# Designing a nanobody against a Bacillus DUF5348 protein

The target was a DUF5348 domain-containing protein from Bacillus.

Target sequence: MKKEMKVEVTEDFSIYDHTGKVLLQEFREGEQYDVKLNDDTWEFICGETVAAEYDQFGKLTVHDCFKVIQ

Starting nanobody (numbered sequentially, not by an antibody scheme): QVQLVESGGGSVQAGGSLRLSCAASGTTLSRYVVGWFRQAPGKEREGVAALRASRGTTYYADSVKGRFTVSLDNAKNTVYLQMNSLKPEDTALYYCAARRPLVNLFFVPENYDYWGQGTQVTVSA

Modelled complex:
Amino acid sequence: MKKEMKVEVTEDFSIYDHTGKVLLQEFREGEQYDVKLNDDTWEFICGETVAAEYDQFGKLTVHDCFKVIQ
Amino acid sequence: QVQLVESGGGSVQAGGSLRLSCAASGTTLSRYVVGWFRQAPGKEREGVAALRASRGTTYYADSVKGRFTVSLDNAKNTVYLQMNSLKPEDTALYYCAARRPLVNLFFVPENYDYWGQGTQVTVSA
Repeated sequence: MKKEMKVEVTEDFSIYDHTGKVLLQEFREGEQYDVKLNDDTWEFICGETVAAEYDQFGKLTVHDCFKVIQ
Repeated sequence: QVQLVESGGGSVQAGGSLRLSCAASGTTLSRYVVGWFRQAPGKEREGVAALRASRGTTYYADSVKGRFTVSLDNAKNTVYLQMNSLKPEDTALYYCAARRPLVNLFFVPENYDYWGQGTQVTVSA
């Protein structure tokens, strides 16, 4: 089971707060992040978003707008 | 490119049931949070239900909790909204939408990347 990875953003996207008016986080294509598996949730959390996770079947799923890099 | 197509809207009397469908193409919904939103004339769009497909977890607005159920058929790449015990207040244009999993914030339309065209639900007294 992979516990750490580096991910790269493949497409710009933004995350807004509960009102929809305040920008909480912005990801730009090409940005790279080191992410660590959260043992309680089985998620690789990257700020306000989930970059990858082990799904309910135990399969590693890398979410849209991210890719795993070496 | 992700496309979402809703169907199953219509007219029903109060107390009745409808099932909305949201069929996806261009991706698999197992990678997304799928949200159902609705908008009545003259009102703001509001979140109704959401499904985090990777976990099988569901979220509901208080106004529909216990009456609506969201589910996924992976084989058909389709999300359903089962609406039971319908009330006139449920009358609205219903949209499905998809976004990347977030830690929170399941009912914020601005965080959804892909939207369907909407399907009308009308509930008469």

All structures and binding effects described here came from a structure prediction model, not from experiments.

## 1. Gly56, Leu102 and Leu105

Changing the nanobody's glycine 56 to lysine, leucine 102 to serine and leucine 105 to tryptophan weakened the modelled interaction, so the starting design remained the baseline. In CDR3, Leu102 had packed against target Ile15 and Thr49, and Leu105 against target His18, while Gly56 in CDR2 only grazed target Gln56. The mutant could not be placed reliably, and no single replacement could be blamed.

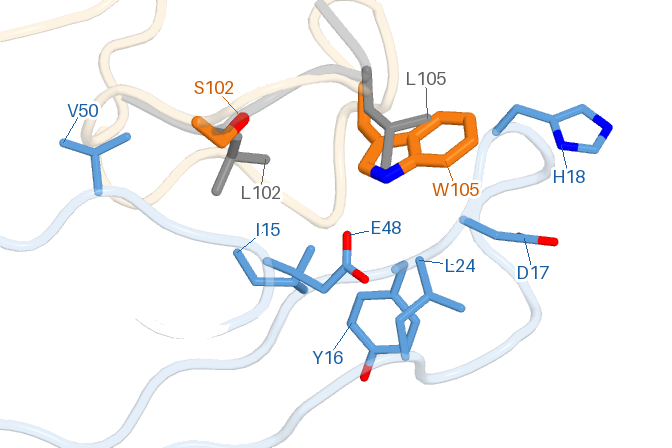
Leucine 105 to tryptophan and leucine 102 to serine (old side chains gray, new orange), with target Ile15 and His18 (blue). Dashes in these pictures mark polar contacts in a single prediction; the text counts only contacts that most of the models share.

## 2. Leu102

Leucine 102 to aspartate made binding less likely, by the model, and was dropped. No dependable pose emerged, but a carboxylate probably suited the greasy surface of target Ile15 poorly.

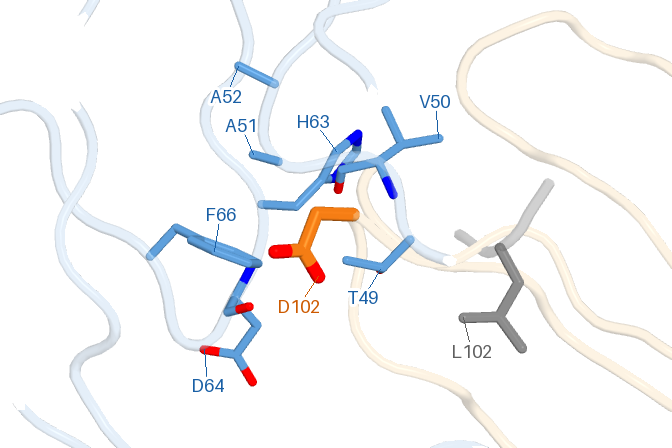
Leucine 102 to aspartate, overlaid on the baseline pose, with target Thr49 and Val50.

## 3. Leu102, Pro109 and Asn111

With leucine 102 to proline, proline 109 to serine and asparagine 111 to aspartate, the modelled interaction got weaker and the baseline stood. Pro109 had made no steady contact, but Asn111, also in CDR3, had rested on target Ile15 and Tyr16 and hydrogen-bonded to the latter's backbone. Aspartate lacks the amide's donor group and proline restricts loop shape; either might explain the uncertain docking.

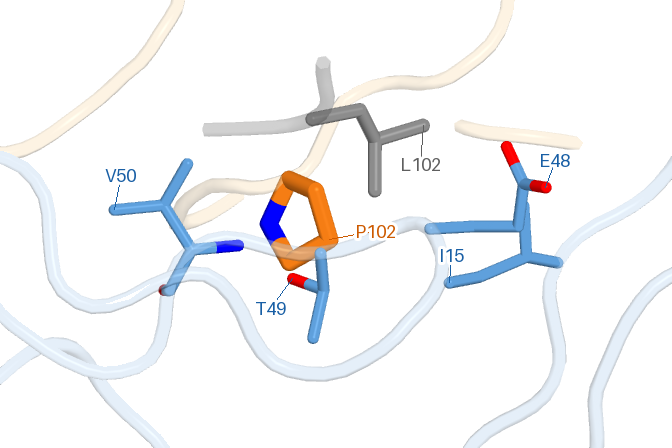
Leucine 102 to proline, overlaid on the baseline pose, with target Ile15 and Thr49.

## 4. Arg52 and Leu105

Arginine 52 to asparagine plus leucine 105 to arginine gave a mutant less likely to bind, by the model, and it was discarded. Arg52 in CDR2 had formed salt bridges with target Glu43 and Glu53, which neutral asparagine cannot do. With no clear pose, disturbed packing at target His18 was also a possible cause.

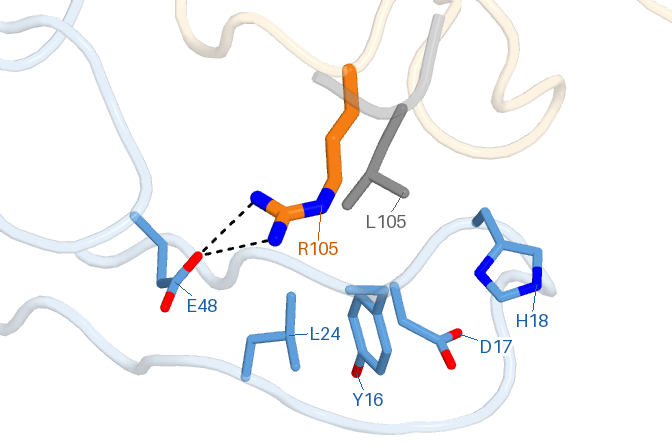
Leucine 105 to arginine, with target Asp17 and His18.

## 5. Tyr32 and Tyr114

Tyrosine 32 to phenylalanine and tyrosine 114 to tryptophan left the modelled interaction about the same, and neither was kept. Without its hydroxyl, CDR1 residue 32 lost its hydrogen bond to target Asp64 and merely brushed that residue, suggesting the bond was dispensable. Nanobody position 114 made no steady contact either way.

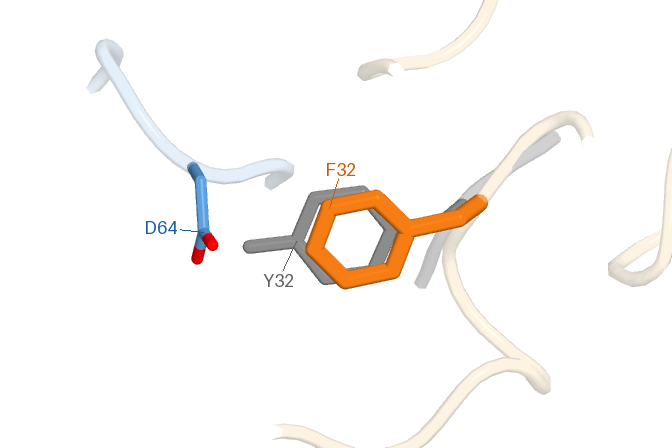
Tyrosine 32 to phenylalanine, with target Asp64.

## 6. Val103, Asn111 and Tyr114

Combining valine 103 to glutamate, asparagine 111 to alanine and tyrosine 114 to arginine weakened the modelled interaction, so the baseline stayed. Val103 in CDR3 had lain against target Ile45 and Glu48, pairing backbones with the latter. Repulsion from Glu48 or removal of the nanobody's Asn111 amide could explain why the mutant found no convincing position.

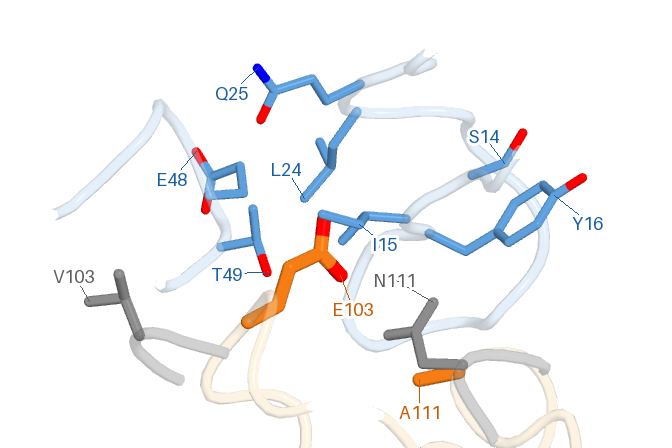
Valine 103 to glutamate and asparagine 111 to alanine, overlaid on the baseline pose, with target Tyr16 and Glu48.

## 7. Ala53, Val108 and Asn111

The mutant carrying alanine 53 to histidine, valine 108 to methionine and asparagine 111 to leucine was less likely to bind, by the model, and was set aside. Ala53 had skimmed target Gln56, and Val108 had sat against target Asp17 and His18. Leucine cannot reproduce Asn111's side-chain hydrogen bond, though added bulk elsewhere may also have unsettled the pose.

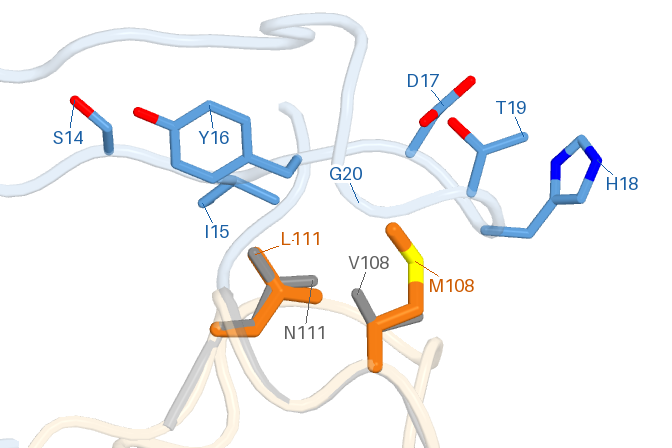
Valine 108 to methionine and asparagine 111 to leucine, overlaid on the baseline pose, with target Tyr16 and His18.

## 8. Arg31, Arg100 and Asn111

Arginine 31 to lysine, arginine 100 to lysine and asparagine 111 to aspartate produced a weaker modelled interaction and were rejected. Arg31 had formed a salt bridge with target Asp64; Arg100 had bonded to that residue's backbone and touched target Phe13 and Cys65. Lysine preserves charge but not shape, and the Asn111 amide was gone again. The unreliable pose could not separate these effects.

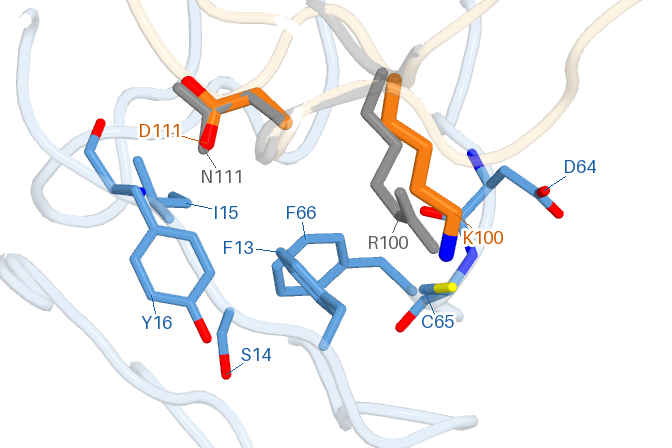
Arginine 100 to lysine and asparagine 111 to aspartate, overlaid on the baseline pose, with target Tyr16 and Asp64.

## 9. Tyr32

After tyrosine 32 to arginine, the nanobody was about as likely to bind, by the model, and the baseline held. Arg32 gained a salt bridge to target Asp64 while neighbouring Arg31 lost its own, so the acid apparently just changed partners.

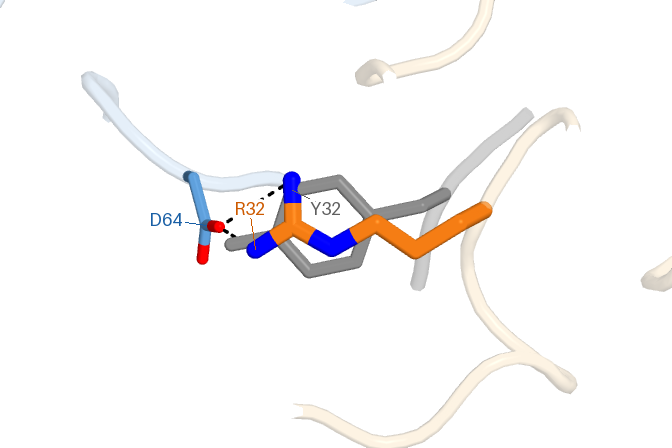
Tyrosine 32 to arginine, with target Asp64.

## 10. Arg55 and Pro101

Arginine 55 to valine with proline 101 to arginine weakened the modelled interaction and went no further. Arg55 in CDR2 had paired with target Glu53 and hydrogen-bonded to the backbones of target Thr41, Trp42 and Tyr54. Pro101 had nestled against target Val50 and His63, its backbone bonding to target Thr49 and Val50. Either loss could have left the docking unresolved.

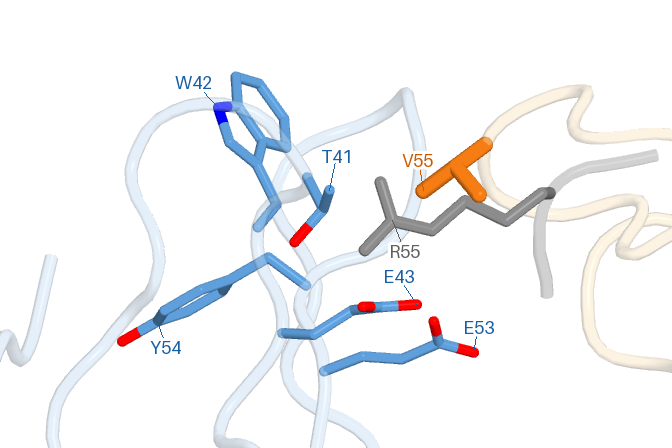
Arginine 55 to valine, with target Thr41, Trp42 and Glu53.

## 11. Tyr32

Tyrosine 32 to lysine made little difference to the modelled interaction, so tyrosine stayed. Like arginine, lysine took over the salt bridge to target Asp64 from nanobody Arg31, suggesting that extra positive charge here was redundant.

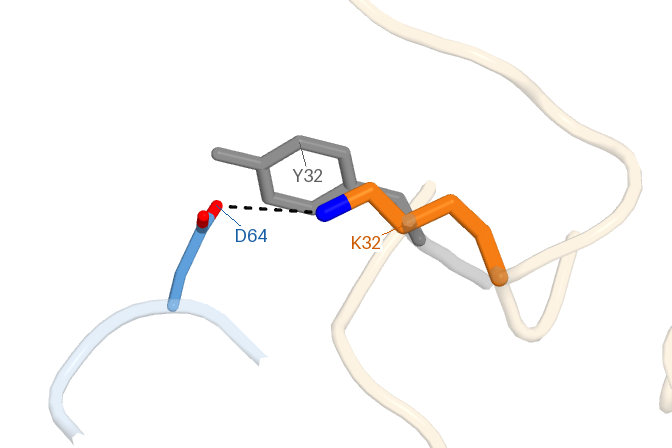
Tyrosine 32 to lysine, with target Asp64.

## 12. Arg55

Changing only arginine 55 to tyrosine made binding less likely, by the model, and arginine was retained. The mutant had no trustworthy pose. Tyrosine offers neither a charge for target Glu53 nor arginine's spread of hydrogen-bond donors, shortcomings it shares with valine.

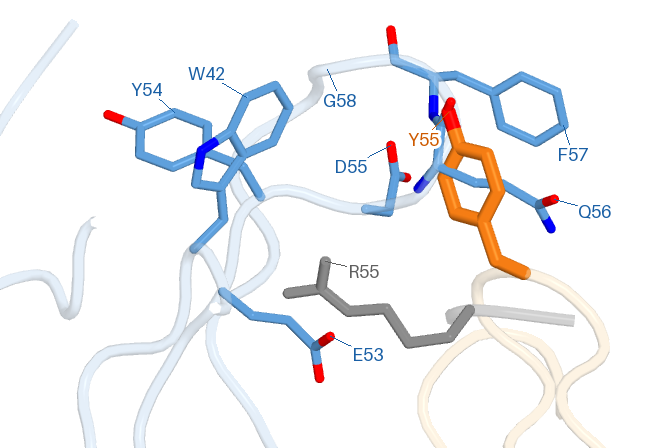
Arginine 55 to tyrosine, overlaid on the baseline pose, with target Trp42, Glu53 and Tyr54.

## 13. Arg100 and Glu110

Arginine 100 to asparagine and glutamate 110 to glutamine strengthened the modelled interaction, and this mutant became the baseline. In CDR3, Asn100 kept the bond to target Asp64's backbone but traded packing on target Phe13 and Cys65 for His63. Gln110 lay against target Tyr16 and Gly20, as glutamate had. Neither original charge had a salt-bridge partner on the target, so neutral amides may have been easier to bury, although their separate contributions were unknown.

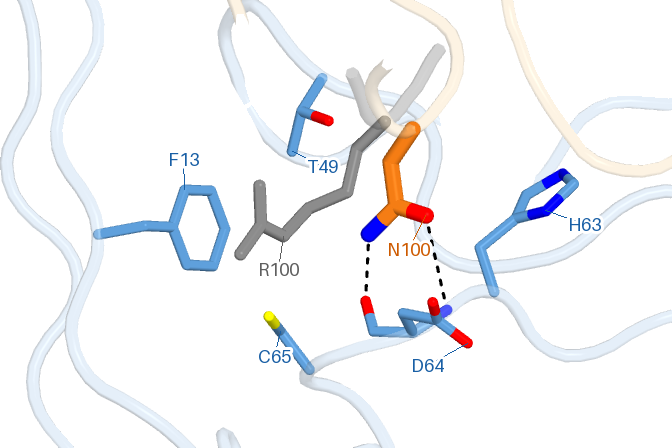
Arginine 100 to asparagine, with target Phe13, His63 and Asp64.

## 14. Ala53, Val103 and Leu105

With alanine 53 to serine, valine 103 to leucine and leucine 105 to tyrosine, the nanobody was more likely to bind, by the model, and all were carried forward. Leu103 preserved the contacts with target Ile45 and Glu48 and reached Val50 instead of Thr49. Tyr105 spread beyond target His18 onto Asp17 and Leu24, while Ser53 made no steady contact. Broader packing plausibly outweighed hydrogen bonds lost elsewhere, but no replacement was tested alone.

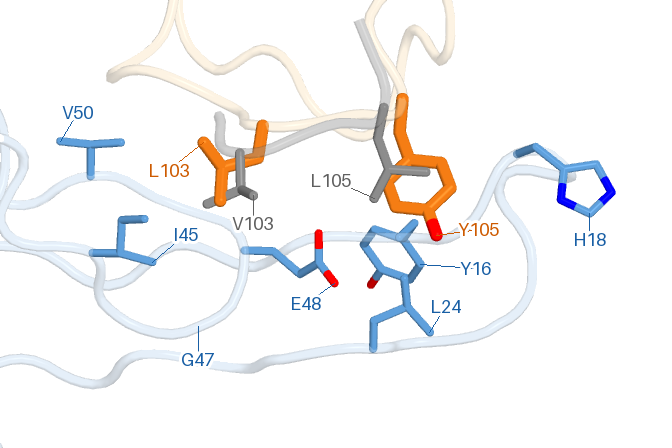
Valine 103 to leucine and leucine 105 to tyrosine, with target His18, Leu24, Ile45 and Val50.

## 15. Leu102

Leucine 102 to lysine made the modelled interaction far weaker and was not adopted. Leu102 had still rested on target Ile15, whereas the mutant could not be docked with confidence. Both charges had now fared poorly here, pointing to a need for hydrophobic packing.

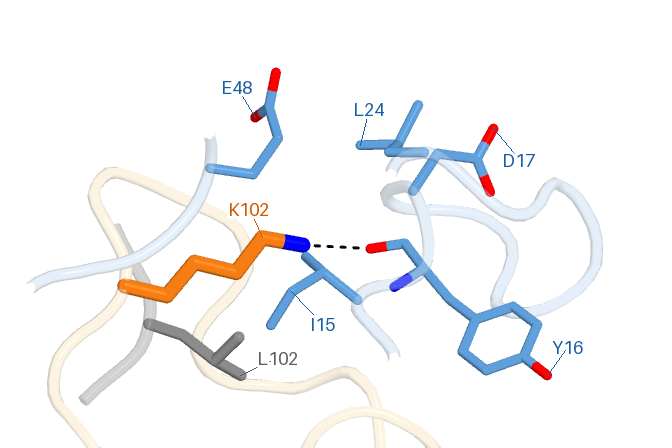
Leucine 102 to lysine, with target Ile15 and Leu24.

## 16. Arg31

Arginine 31 to serine made binding more likely, by the model, and joined the baseline. Arg31 had by now lost its salt bridge and leaned on target Thr61. Serine gave up that packing but kept the hydrogen bond from its own backbone to target His63. Meanwhile, nanobody Arg55 regained a bond to target Tyr54's backbone and lost a salt bridge with target Glu43. These contacts did not clearly explain the gain.

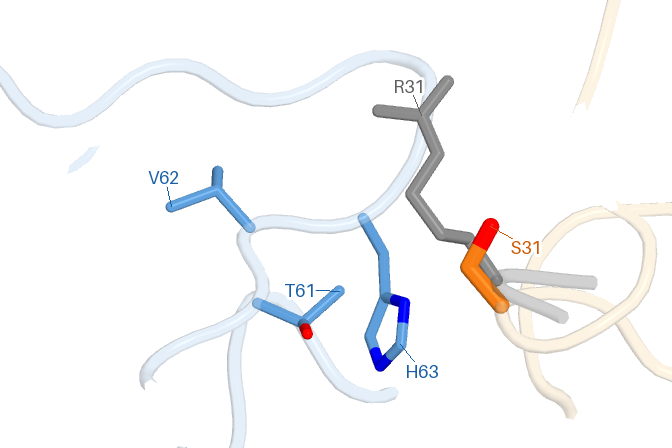
Arginine 31 to serine, with target Thr61, Val62 and His63.

## The final design and what the predictions favored

Mutant 16 was the best overall, with Ser31, Ser53, Asn100, Leu103, Tyr105 and Gln110 as its replacements. By the model, it was far more likely to bind than the start, with moderate confidence in its interface.

Final sequence: QVQLVESGGGSVQAGGSLRLSCAASGTTLSSYVVGWFRQAPGKEREGVAALRSSRGTTYYADSVKGRFTVSLDNAKNTVYLQMNSLKPEDTALYYCAARNPLLNYFFVPQNYDYWGQGTQVTVSA

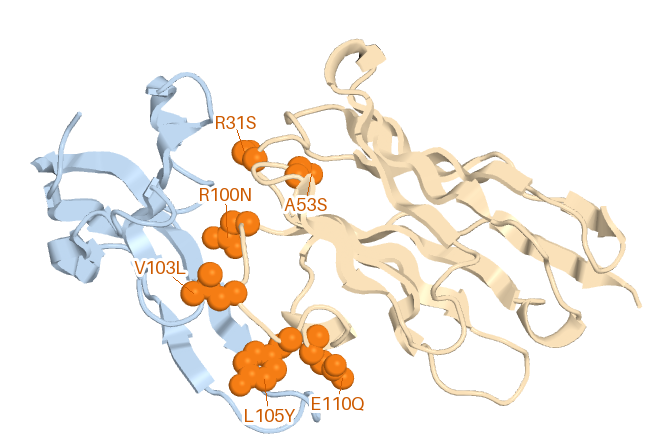
The final complex, with the target pale blue, the nanobody pale orange and the changed side chains as orange spheres.

The predictions favored a CDR3 that covered the target with uncharged side chains: leucine at 102 against target Ile15, leucine at 103 against target Ile45 and Val50, and tyrosine at 105 over target His18 and Leu24. Amides at 100 and 110 did well together. Pro101 and Asn111 looked worth keeping, though they were only replaced alongside other residues.

In CDR2, the model favored arginines facing target Glu43 and Glu53, with clearer evidence for Arg55 than for Arg52. CDR1 was more forgiving, preferring serine to arginine at 31 and tolerating aromatic or basic residues at 32. The clearest things to avoid, by these predictions, were a charge at nanobody position 102 and the loss of Arg55.